Mutating a minibinder against a Sphingomonas thermonuclease family protein

The target is a thermonuclease family protein from Sphingomonas, or possibly one domain of it: MTRRWYLLLLGAAVLGFGIYAYETAKPWVHPIKQADAVRLAALENKAAPQLVPAAEEPTPTQEWFGDAQAVDGDTLAFDGHEVHLWAVDAPELDQTCERAGKPWRCGDFAKAELEKLIGGRTVACRGEGPEQNAEHPTVLCFVRTARCAQDEACQTSLGSLNLAMVKRGAAMDIEGHFGEIEDDAQQARAGLWASSFKPPWEWRGVEAGH

The starting design is a minibinder of 66 residues: MKKKENSLTDEELLKKLFDLRAEYKNGKDLEEVLGELRKVLEDYEDFEEDIKSFSDFISNDYFDFN

Backbone model:
């Protein structure tokens, strides 16, 4: 017998890999924009690596543990020391929105949602982002909550408070860290997304993230 | 959720979450990170919901192509 079944099986496997790679690559191998993004990231690494060695000039990471009080929708206080939730922006405490054609105190809503998430439990926060050592540090926070059955119950057990506020439509994602969660909140018309509102930074008269 | 006497305190557990997130951001596989969390939580009741909450956070936290 001169033909080998192995050659036929090998050919099928190679063809299968080729088809798989082409199918998965088609949406990926689109536009100069995507290639430029990869190239720019590589250039940033080469042009910026000596500008970004955070490990060699460490900024001490601050940690906060204990009872935290919501000051507003993105601000916590630990014994009067205020920290801001990193990568999110909640309505200002005095901010109003519009729901069903009527004024709605969306700042109070955002604060109340953060209070519900905390639920009087221990909160742990750690400095995060470039402003983690500002006067009011930016922080990533976790809280441990009991599993709850009702819609007023906690949304997260060991999830981040930062993400949970975006998921509830009580804060907006800034810088894209929670963009998919914000998209889900918009589609669900959660919180703010069931209303008309100015982004919190526009309410303050500044640009996003400031 | 009930704690056993030899389990971590809430503070120790919450600090562990930051460490696990850092390991993931440094390239550790998601399944390995969640496996470590599961070992920490194995003495707790209802820990699978805690695993899911953390997994959802980690999976959605880091993406931004700007």
């Amino acid at each position: 017998m001169t033909r080998r079944w192995y050659l036929l099986l090998l050919g099928a496997a190679v063809l299968g890999f080729g088809i798989y790679a082409y199918e998965t690559a088609k949406p990926w191998v689109h536009p100069i924009k995507q290639a430029d993004a990869v190239r720019l990231a590589a250039l940033e690494n080469k042009a910026a690596p000596q500008l970004v060695p955070a490990a060699e000039e460490p900024t001490p990471t601050q940690e906060w543990f204990g009872d935290a009080q919501a000051v507003d929708g993105d601000t916590l206080a630990f014994d009067g020391h205020e920290v801001h939730l990193w990568a999110v922006d909640a309505p200002e405490l005095d901010q109003t929105c519009e729901r069903a054609g009527k004024p709605w105190r969306c700042g109070d809503f955002a604060k109340a949602e953060l209070e519900k998430l905390i639920g009087g439990r221990t909160v742990a926060c750690r400095g995060e982002g470039p402003e983690q050592n500002a006067e009011h540090p930016t922080v990533l926070c976790f809280v441990r909550t009991a599993r709850c059955a009702q819609d007023e119950a906690c949304q997260t057990s060991l999830g981040s408070l930062n993400l949970a506020m975006v998921k509830r439509g009580a804060a907006m994602d800034i810088e894209g860290h929670f963009g998919e969660i914000e998209d889900d909140a918009q589609q669900a018309r959660a919180g703010l997304w069931a209303s008309s509102f100015k982004p919190p930074w526009e309410w303050r008269g500044v640009e996003a993230g400031h | 959720m009930k704690k056993k006497e030899n389990s971590l305190t809430d503070e120790e557990l919450l600090k562990k979450l930051f460490d696990l997130r850092a390991e993931y951001k440094n390239g550790k596989d998601l399944e390995e990170v969640l496996g470590e969390l599961r070992k920490v939580l194995e003495d707790y009741e209802d820990f699978e919901e805690d695993i899911k909450s953390f997994s959802d956070f980690i999976s959605n936290d880091y993406f931004d192509f700007n």

The site on the target combines strands, helices and loops. The strands supply hydrophobic F65, A124, L140, F142 and L158 alongside charged R126 and R144. L163, A164 and K167 lie in helices, while E128, H177 and F178 lie in loops.

All structures and outcomes here come from computation, not from an assay. Each design is made from the running best and compared with it. That role falls first to the starting design, which cannot be placed on the target with confidence. Mutations always refer to the binder.

1. As far as binding the target goes, E11D/D50Q is predicted to be detrimental. E11D shortens an acidic side chain in helix 1, and D50Q removes a charge from helix 3. Neither parent nor variant has a dependable pose, so contacts cannot explain the decline. The starting design remains the running best.

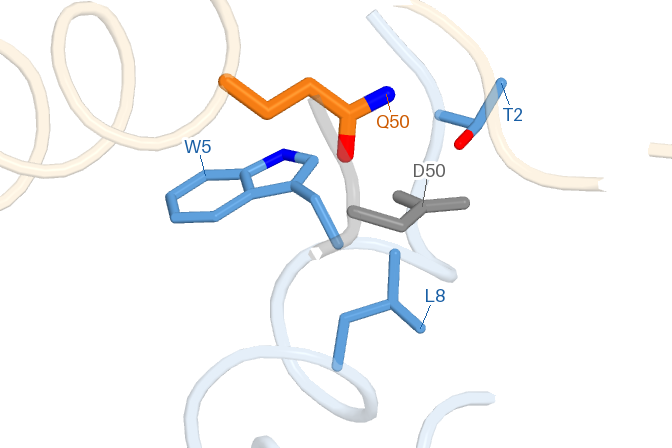
D50Q near target T2, W5 and L8 in superimposed designs, with the old side chain gray, the new one orange and target residues blue. Each close-up shows one of several predicted models, with close polar atoms joined by dashes; the text counts only contacts that most of the models share.

2. With L17I/R21L, predicted binding weakens. Both mutations lie in helix 1, where isoleucine brings a branch closer to the backbone and leucine replaces a positive charge with hydrocarbon. The binder's placement stays uncertain, leaving the cause unknown, and the pair is dropped.

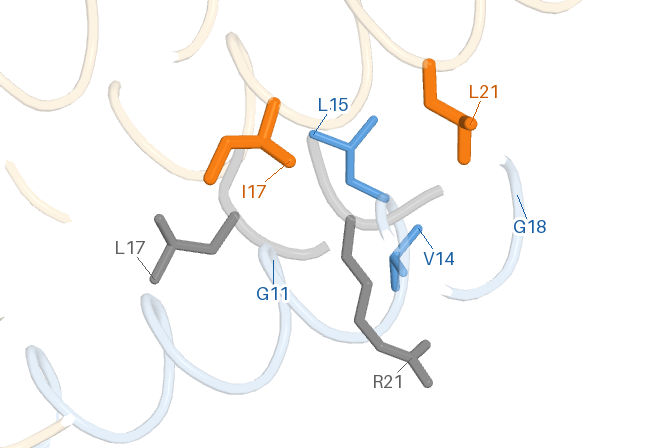
R21L and L17I in superimposed designs, with target G11, V14, L15 and G18.

3. The K15M variant is expected to bind the target less tightly than the running best. Methionine keeps a long, flexible side chain in helix 1 but lacks lysine's charge. No reliable pose shows what that charge does, and K15 stays.

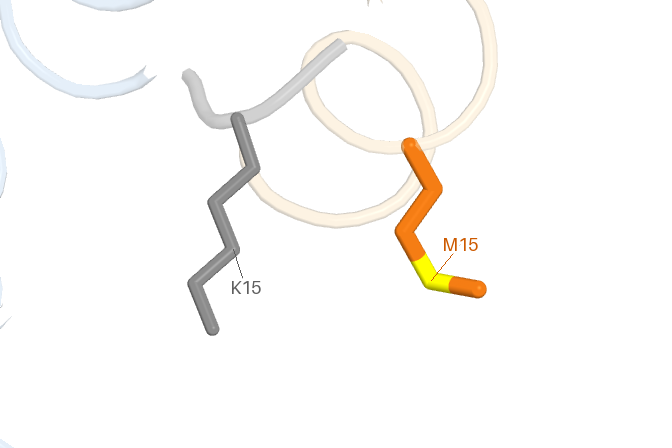
K15M in superimposed designs, with no target residue near enough to draw.

4. The change F18D/F57N loosens the binder's predicted hold on the target. Aromatic rings in helices 1 and 3 give way to small polar groups. Losing so much hydrophobic surface could harm either folding or binding, but without a settled pose this is conjecture. Both phenylalanines are kept.

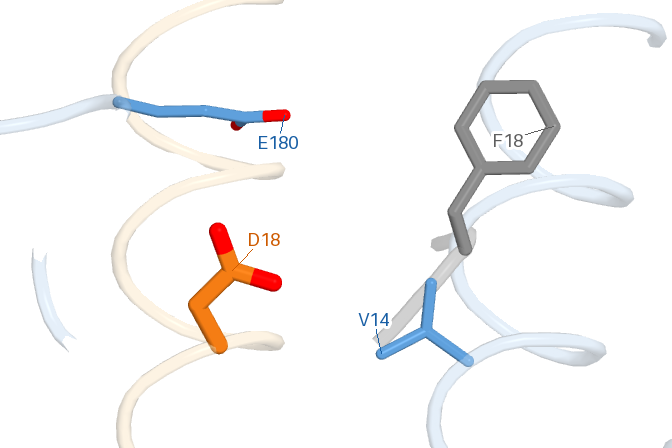
F18D in superimposed designs, with target V14 and E180.

5. For binding to the target, L14I/F54Y is computed to be detrimental. These are conservative mutations, reshaping a side chain in helix 1 and adding a hydroxyl in helix 3. Again there are no trustworthy contacts to interpret, and the starting design stands.

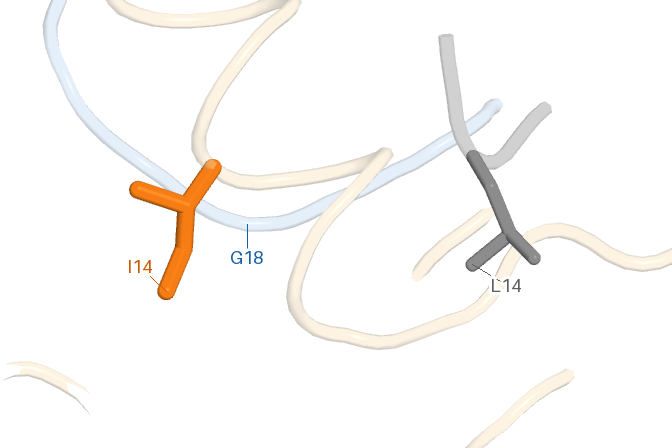
L14I in superimposed designs, with target G18.

6. With L30K, predicted binding improves greatly. The binder now takes a definite position, with its L14 against target A124 and F142, and its F57 against a patch that includes L140 and F142. Yet K30, in helix 2, makes no consistent contact with the target, so the effect appears indirect. Replacing a hydrophobic side chain with a charged one may favor a different arrangement of the helices or discourage a competing binding face. This design becomes the running best.

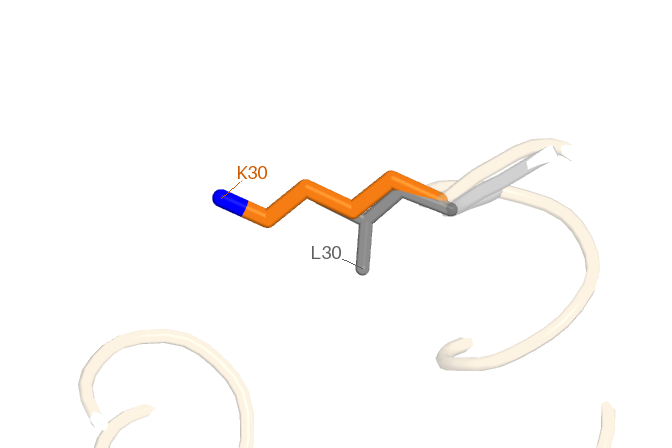
L30K, with no target residue within drawing distance.

7. The M1L/R21H/Y44Q/D46Y variant should, by prediction, bind much less tightly than the running best. Its placement becomes uncertain. Binder R21 had formed a salt bridge with target E128 and rested on L140, and the shorter, mostly neutral histidine may do neither well. Of the loop residues, Y44 only grazed target R144, while M1 and D46 had no lasting contact. The loss cannot be assigned to any one mutation, and all are discarded.

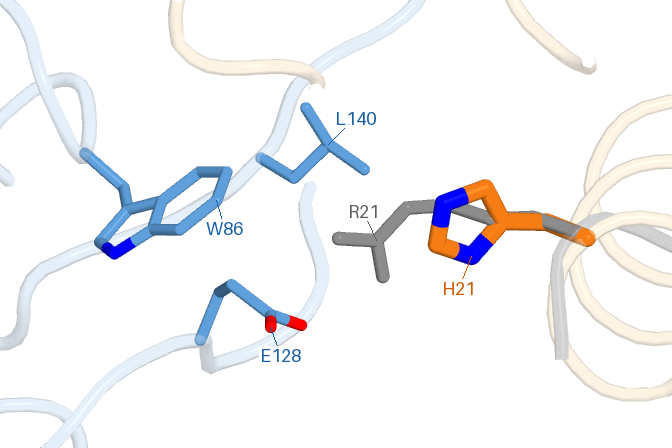
R21H in superimposed designs, with target W86, E128 and L140.

8. The effect of E45L/D56N is a far looser predicted hold, with no dependable pose. Binder E45, in a loop, had no regular partner on the target, and D56, in helix 3, merely brushed L163. Both mutations remove a negative charge, but such sparse contacts do not explain the result. The running best is unchanged.

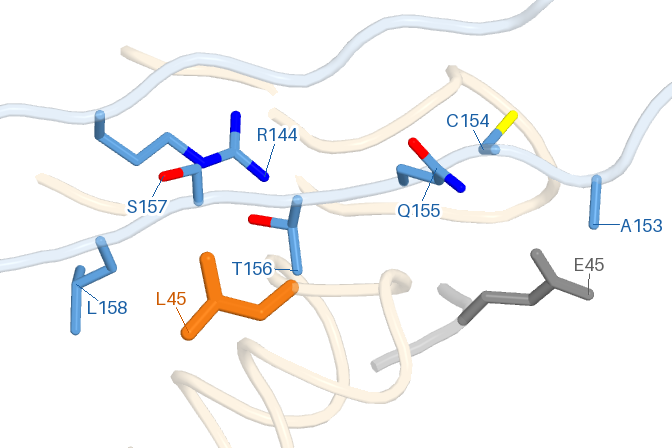
E45L in superimposed designs, with target R144 and A153 through L158.

9. As far as predicted binding goes, E11L/L13M/L14P/D50S is strongly detrimental. The pose dissolves. In helix 1, binder E11 had rested on target F65, L13 on R144, and L14 on A124 and F142. In helix 3, D50 lay against target L158 and hydrogen-bonded to its backbone. Proline lacks the backbone hydrogen that a helix needs, making L14P a plausible cause, though it is not tested alone. The set is dropped.

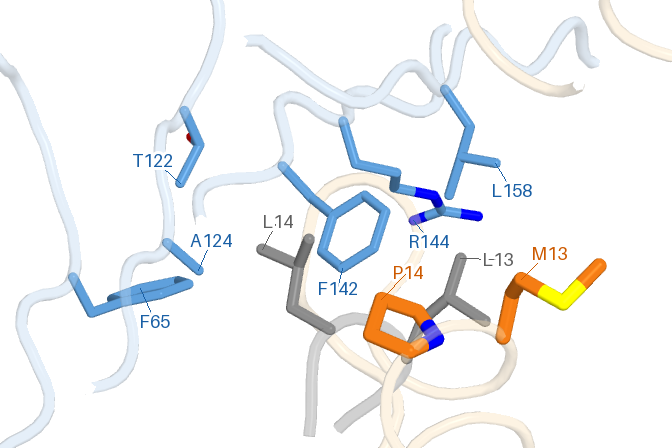
L14P and L13M in superimposed designs, with target F65, A124, F142 and R144.

10. With Y44R/F57L, modelled binding weakens. The binder shifts, and its loop residue 44 loses a marginal contact with target R144, whose charge arginine shares. Binder L57 still meets target L140, F142, S160 and F178, but no longer reaches L163. Leucine may fill this broad patch less well than a ring, although either mutation could be responsible. Neither is kept.

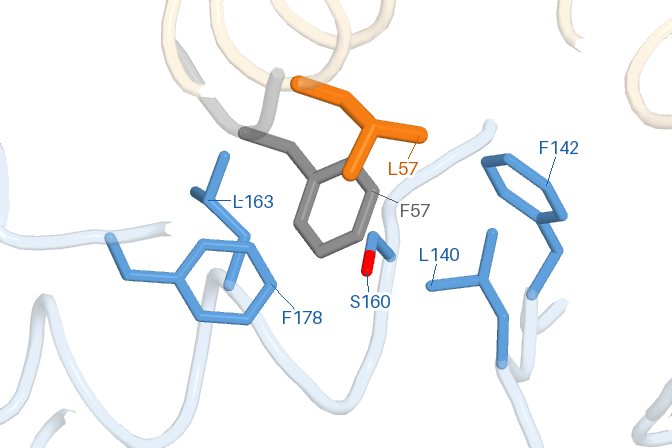
F57L with target L140, F142, S160, L163 and F178.

11. The L14Y/D50F variant is expected to bind far more tightly than the running best. Binder Y14 retains leucine's contacts with target A124 and F142, extends to F65 and R144, and hydrogen-bonds to the backbone of R144. Binder F50 gives up aspartate's hydrogen bond to target L158, but packs against R144, T156, S157 and L158 and forms a backbone-to-backbone hydrogen bond with T156. The larger rings probably cover more of the strand surface, including the hydrocarbon stem of R144. As the pose shifts, binder M1 gains contact with target T156 and D10 with target F65, while binder F54, F57 and N60 lose packing on F142, F178 and I181, respectively. The mutations share the credit and enter the running best together.

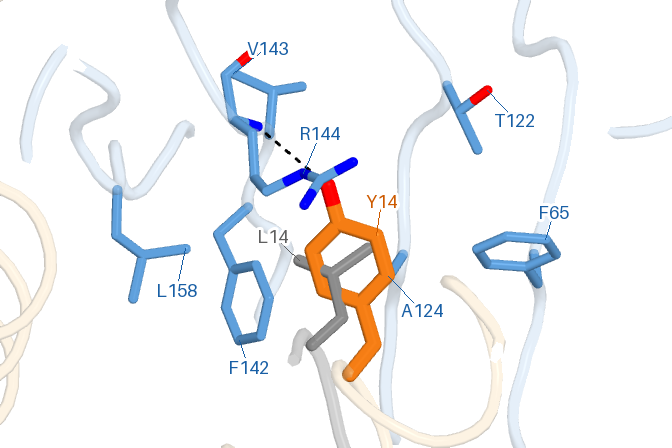
L14Y with target F65, A124, F142, R144 and L158.

12. The change A22G/Y62K makes the predicted hold much looser. No reliable pose remains. Binder Y62, in a loop, had lain against target K167, so lysine replaces that packing with a like charge. A22 had no stable target contact, but glycine tends to destabilize helices and could weaken helix 1. The pair does not separate these possibilities and is set aside.

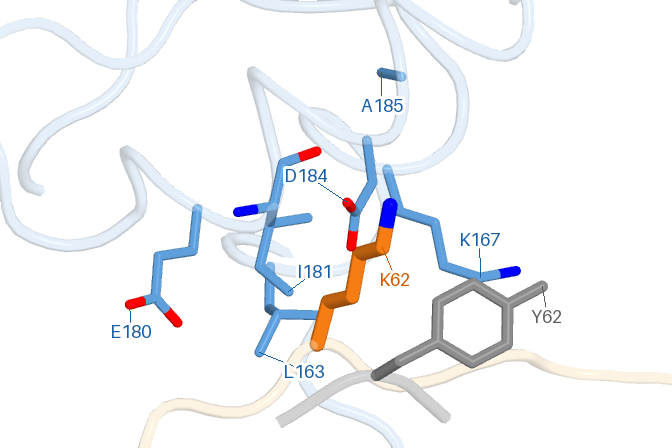
Y62K in superimposed designs, with target L163, K167, I181 and D184.

13. For predicted binding, M1L/F63Y/F65I/N66E is highly detrimental. The binder can no longer be placed with confidence. Its F65, in the C-terminal tail, had nestled among target L117, V143, T145, G159, S160 and A164, a pocket that isoleucine may fill poorly. Binder F63 had touched target G159, M1 had packed and hydrogen-bonded with T156, and N66 had no persistent partner. With several contacts altered at once, the cause is uncertain, and the running best stands.

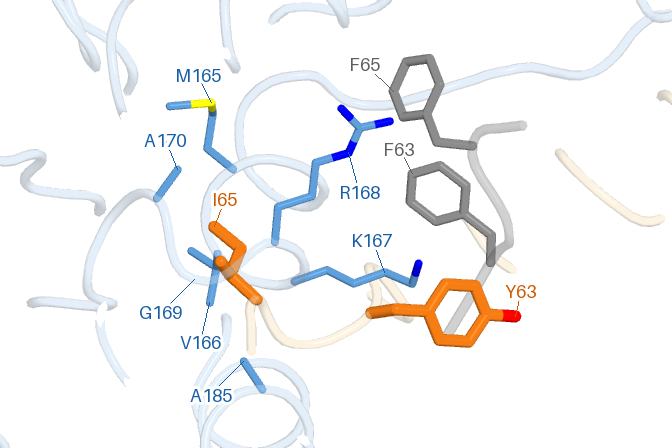
F65I and F63Y in superimposed designs, with target V166, K167, R168 and G169.

14. With E11W/F18W/F50H/F65N, computed binding weakens sharply. The pose is lost. Binder F18 had covered target A124, C125, R126, L140 and F142, where tryptophan may be too bulky. Tryptophan also replaces E11 beside target F65. Histidine and asparagine make binder positions 50 and 65 more polar, which probably suits neither the surface around target L158 nor the pocket at V143. None of these mutations is carried forward.

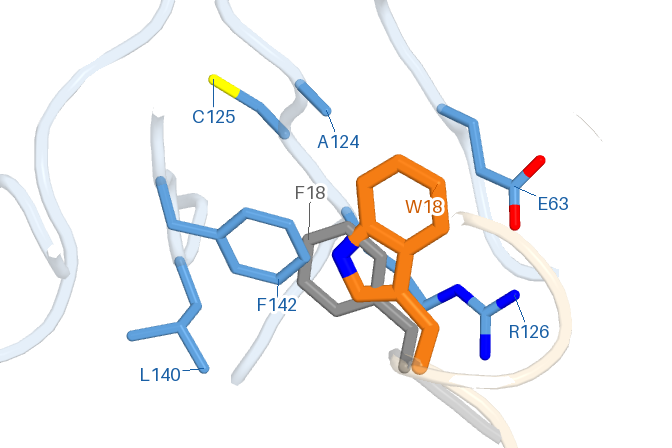
F18W in superimposed designs, with target E63, A124, C125, R126, L140 and F142.

15. The E11L/K15H/F57L/N60M variant is predicted to bind much less tightly than the running best. It has no settled pose. Binder K15 had made a salt bridge with target E63, and loop residue N60 a hydrogen bond to the backbone of H177. Histidine and methionine are poor substitutes in those roles. Leucines also alter the packing of binder E11 on target F65 and of binder F57 on L140, F142 and S160. Any of these could contribute, and all are dropped.

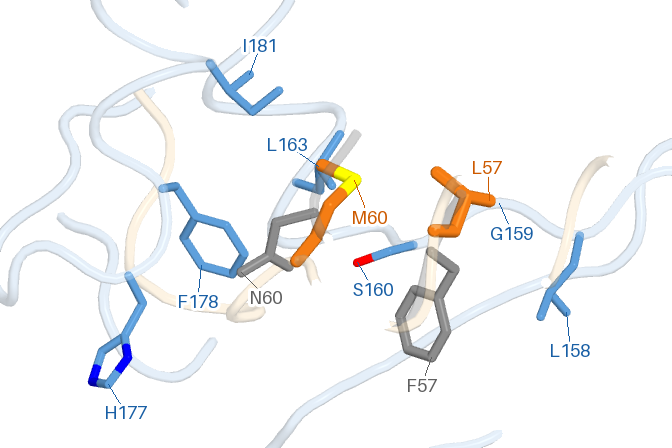
F57L and N60M in superimposed designs, with target S160, L163, H177, F178 and I181.

16. The effect of S7G/R21Y/F47K/Y62K is a tighter predicted hold. Binder Y21 still packs on target L140, and although the arginine's salt bridge with E128 is gone, binder K25, one helical turn away, takes it over. K62 only skims target K167 and D184. Binder E49 gains packing on target T156, while F50 leaves S157. Positions 7, in a loop, and 47, in helix 3, have no sustained target contact before or after. No single mutation can be credited, but Y62K is tolerated here, which casts more suspicion on A22G in design 12. All four join the running best.

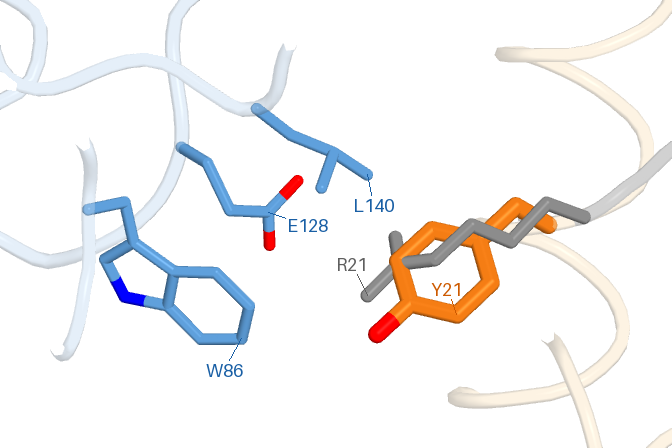
R21Y with target W86, E128 and L140.

17. As far as binding goes, E11D/S53N/F57L/F65L is expected to be very detrimental. The pose shifts, and binder L65 no longer holds the pocket formed by target L117, V143, T145, G159 and A164. Binder S53, in helix 3, had packed on target S157 and L158 and hydrogen-bonded to the L158 backbone, whereas N53 makes only glancing contact. Binder M1 loses its hydrogen bond to target T156, D10 leaves target F65, and L17 leaves L158, though F54 regains F142. Since D11 still meets target F65, and L57 keeps its partners and adds F178, positions 53 and 65 are the likelier causes. The variant is discarded.

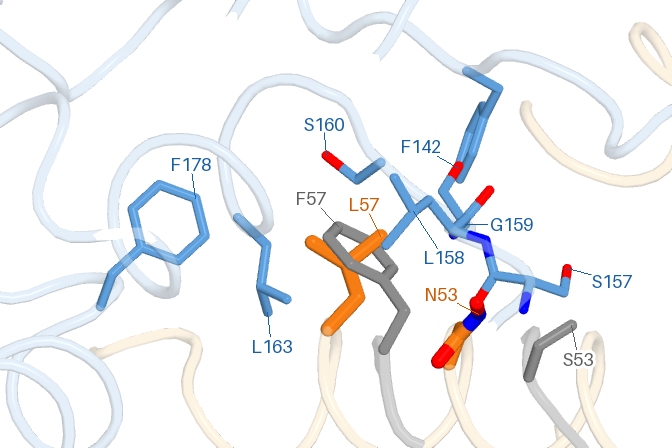
F57L and S53N with target F142, S157, L158, S160, L163 and F178.

18. With D29S/D61V, predicted binding falls steeply. The placement again becomes unreliable. Both mutations remove negative charges from binder loops, but D29 had no regular target contact and D61 scarcely reached target I181. These contacts do not account for the loss, and both aspartates stay.

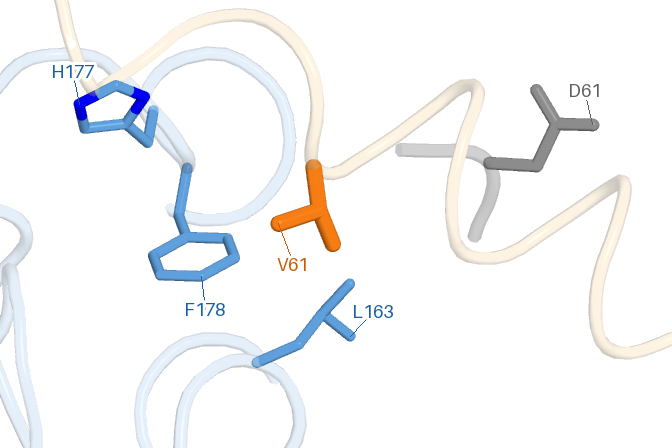
D61V in superimposed designs, with target L163, H177 and F178.

The best overall is design 16, which carries S7G/L14Y/R21Y/L30K/F47K/D50F/Y62K. It has a confidently modelled interface and is predicted to bind far better than the starting design.

Its sequence is: MKKKENGLTDEELYKKLFDLYAEYKNGKDKEEVLGELRKVLEDYEDKEEFIKSFSDFISNDKFDFN

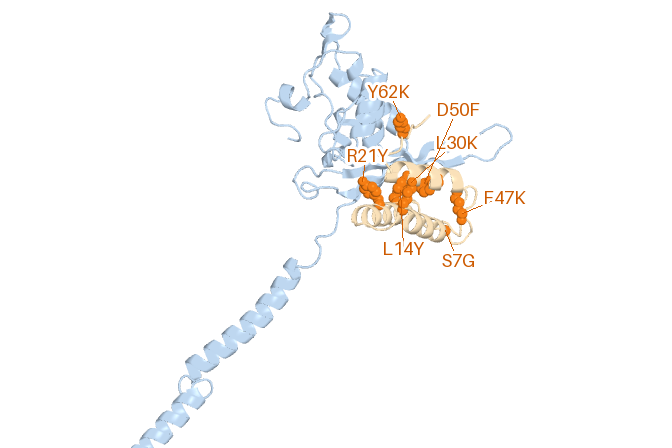
The whole final complex, with the target pale blue, the binder pale orange and side chains that differ from the start shown as orange spheres.

For this target, the predictions favor aromatic side chains spread across the strands. In helix 1, binder Y14, F18 and Y21 cover the surface from target F65 through A124 and F142 to L140. In helix 3, binder F50 and F54 lie on target L158, and F57 on L140, F142 and L163. The binder's tail places F63 against target G159 and F65 in the pocket beside V143 and A164.

Polar groups complete the modelled interface. Binder Y14, S53 and N60 hydrogen-bond to the target backbone at R144, L158 and H177, while binder D10, D19 and K25 form salt bridges with target R144, R126 and E128. Away from the interface, lysine is favored over leucine at binder position 30.

The predictions argue against replacing the binder's phenylalanines at 18, 57 and 65, putting proline or glycine into helix 1, enlarging S53, or stripping acidic residues from the loops. These cautions rest on combined mutations, so they apply more firmly to the combinations than to any single position.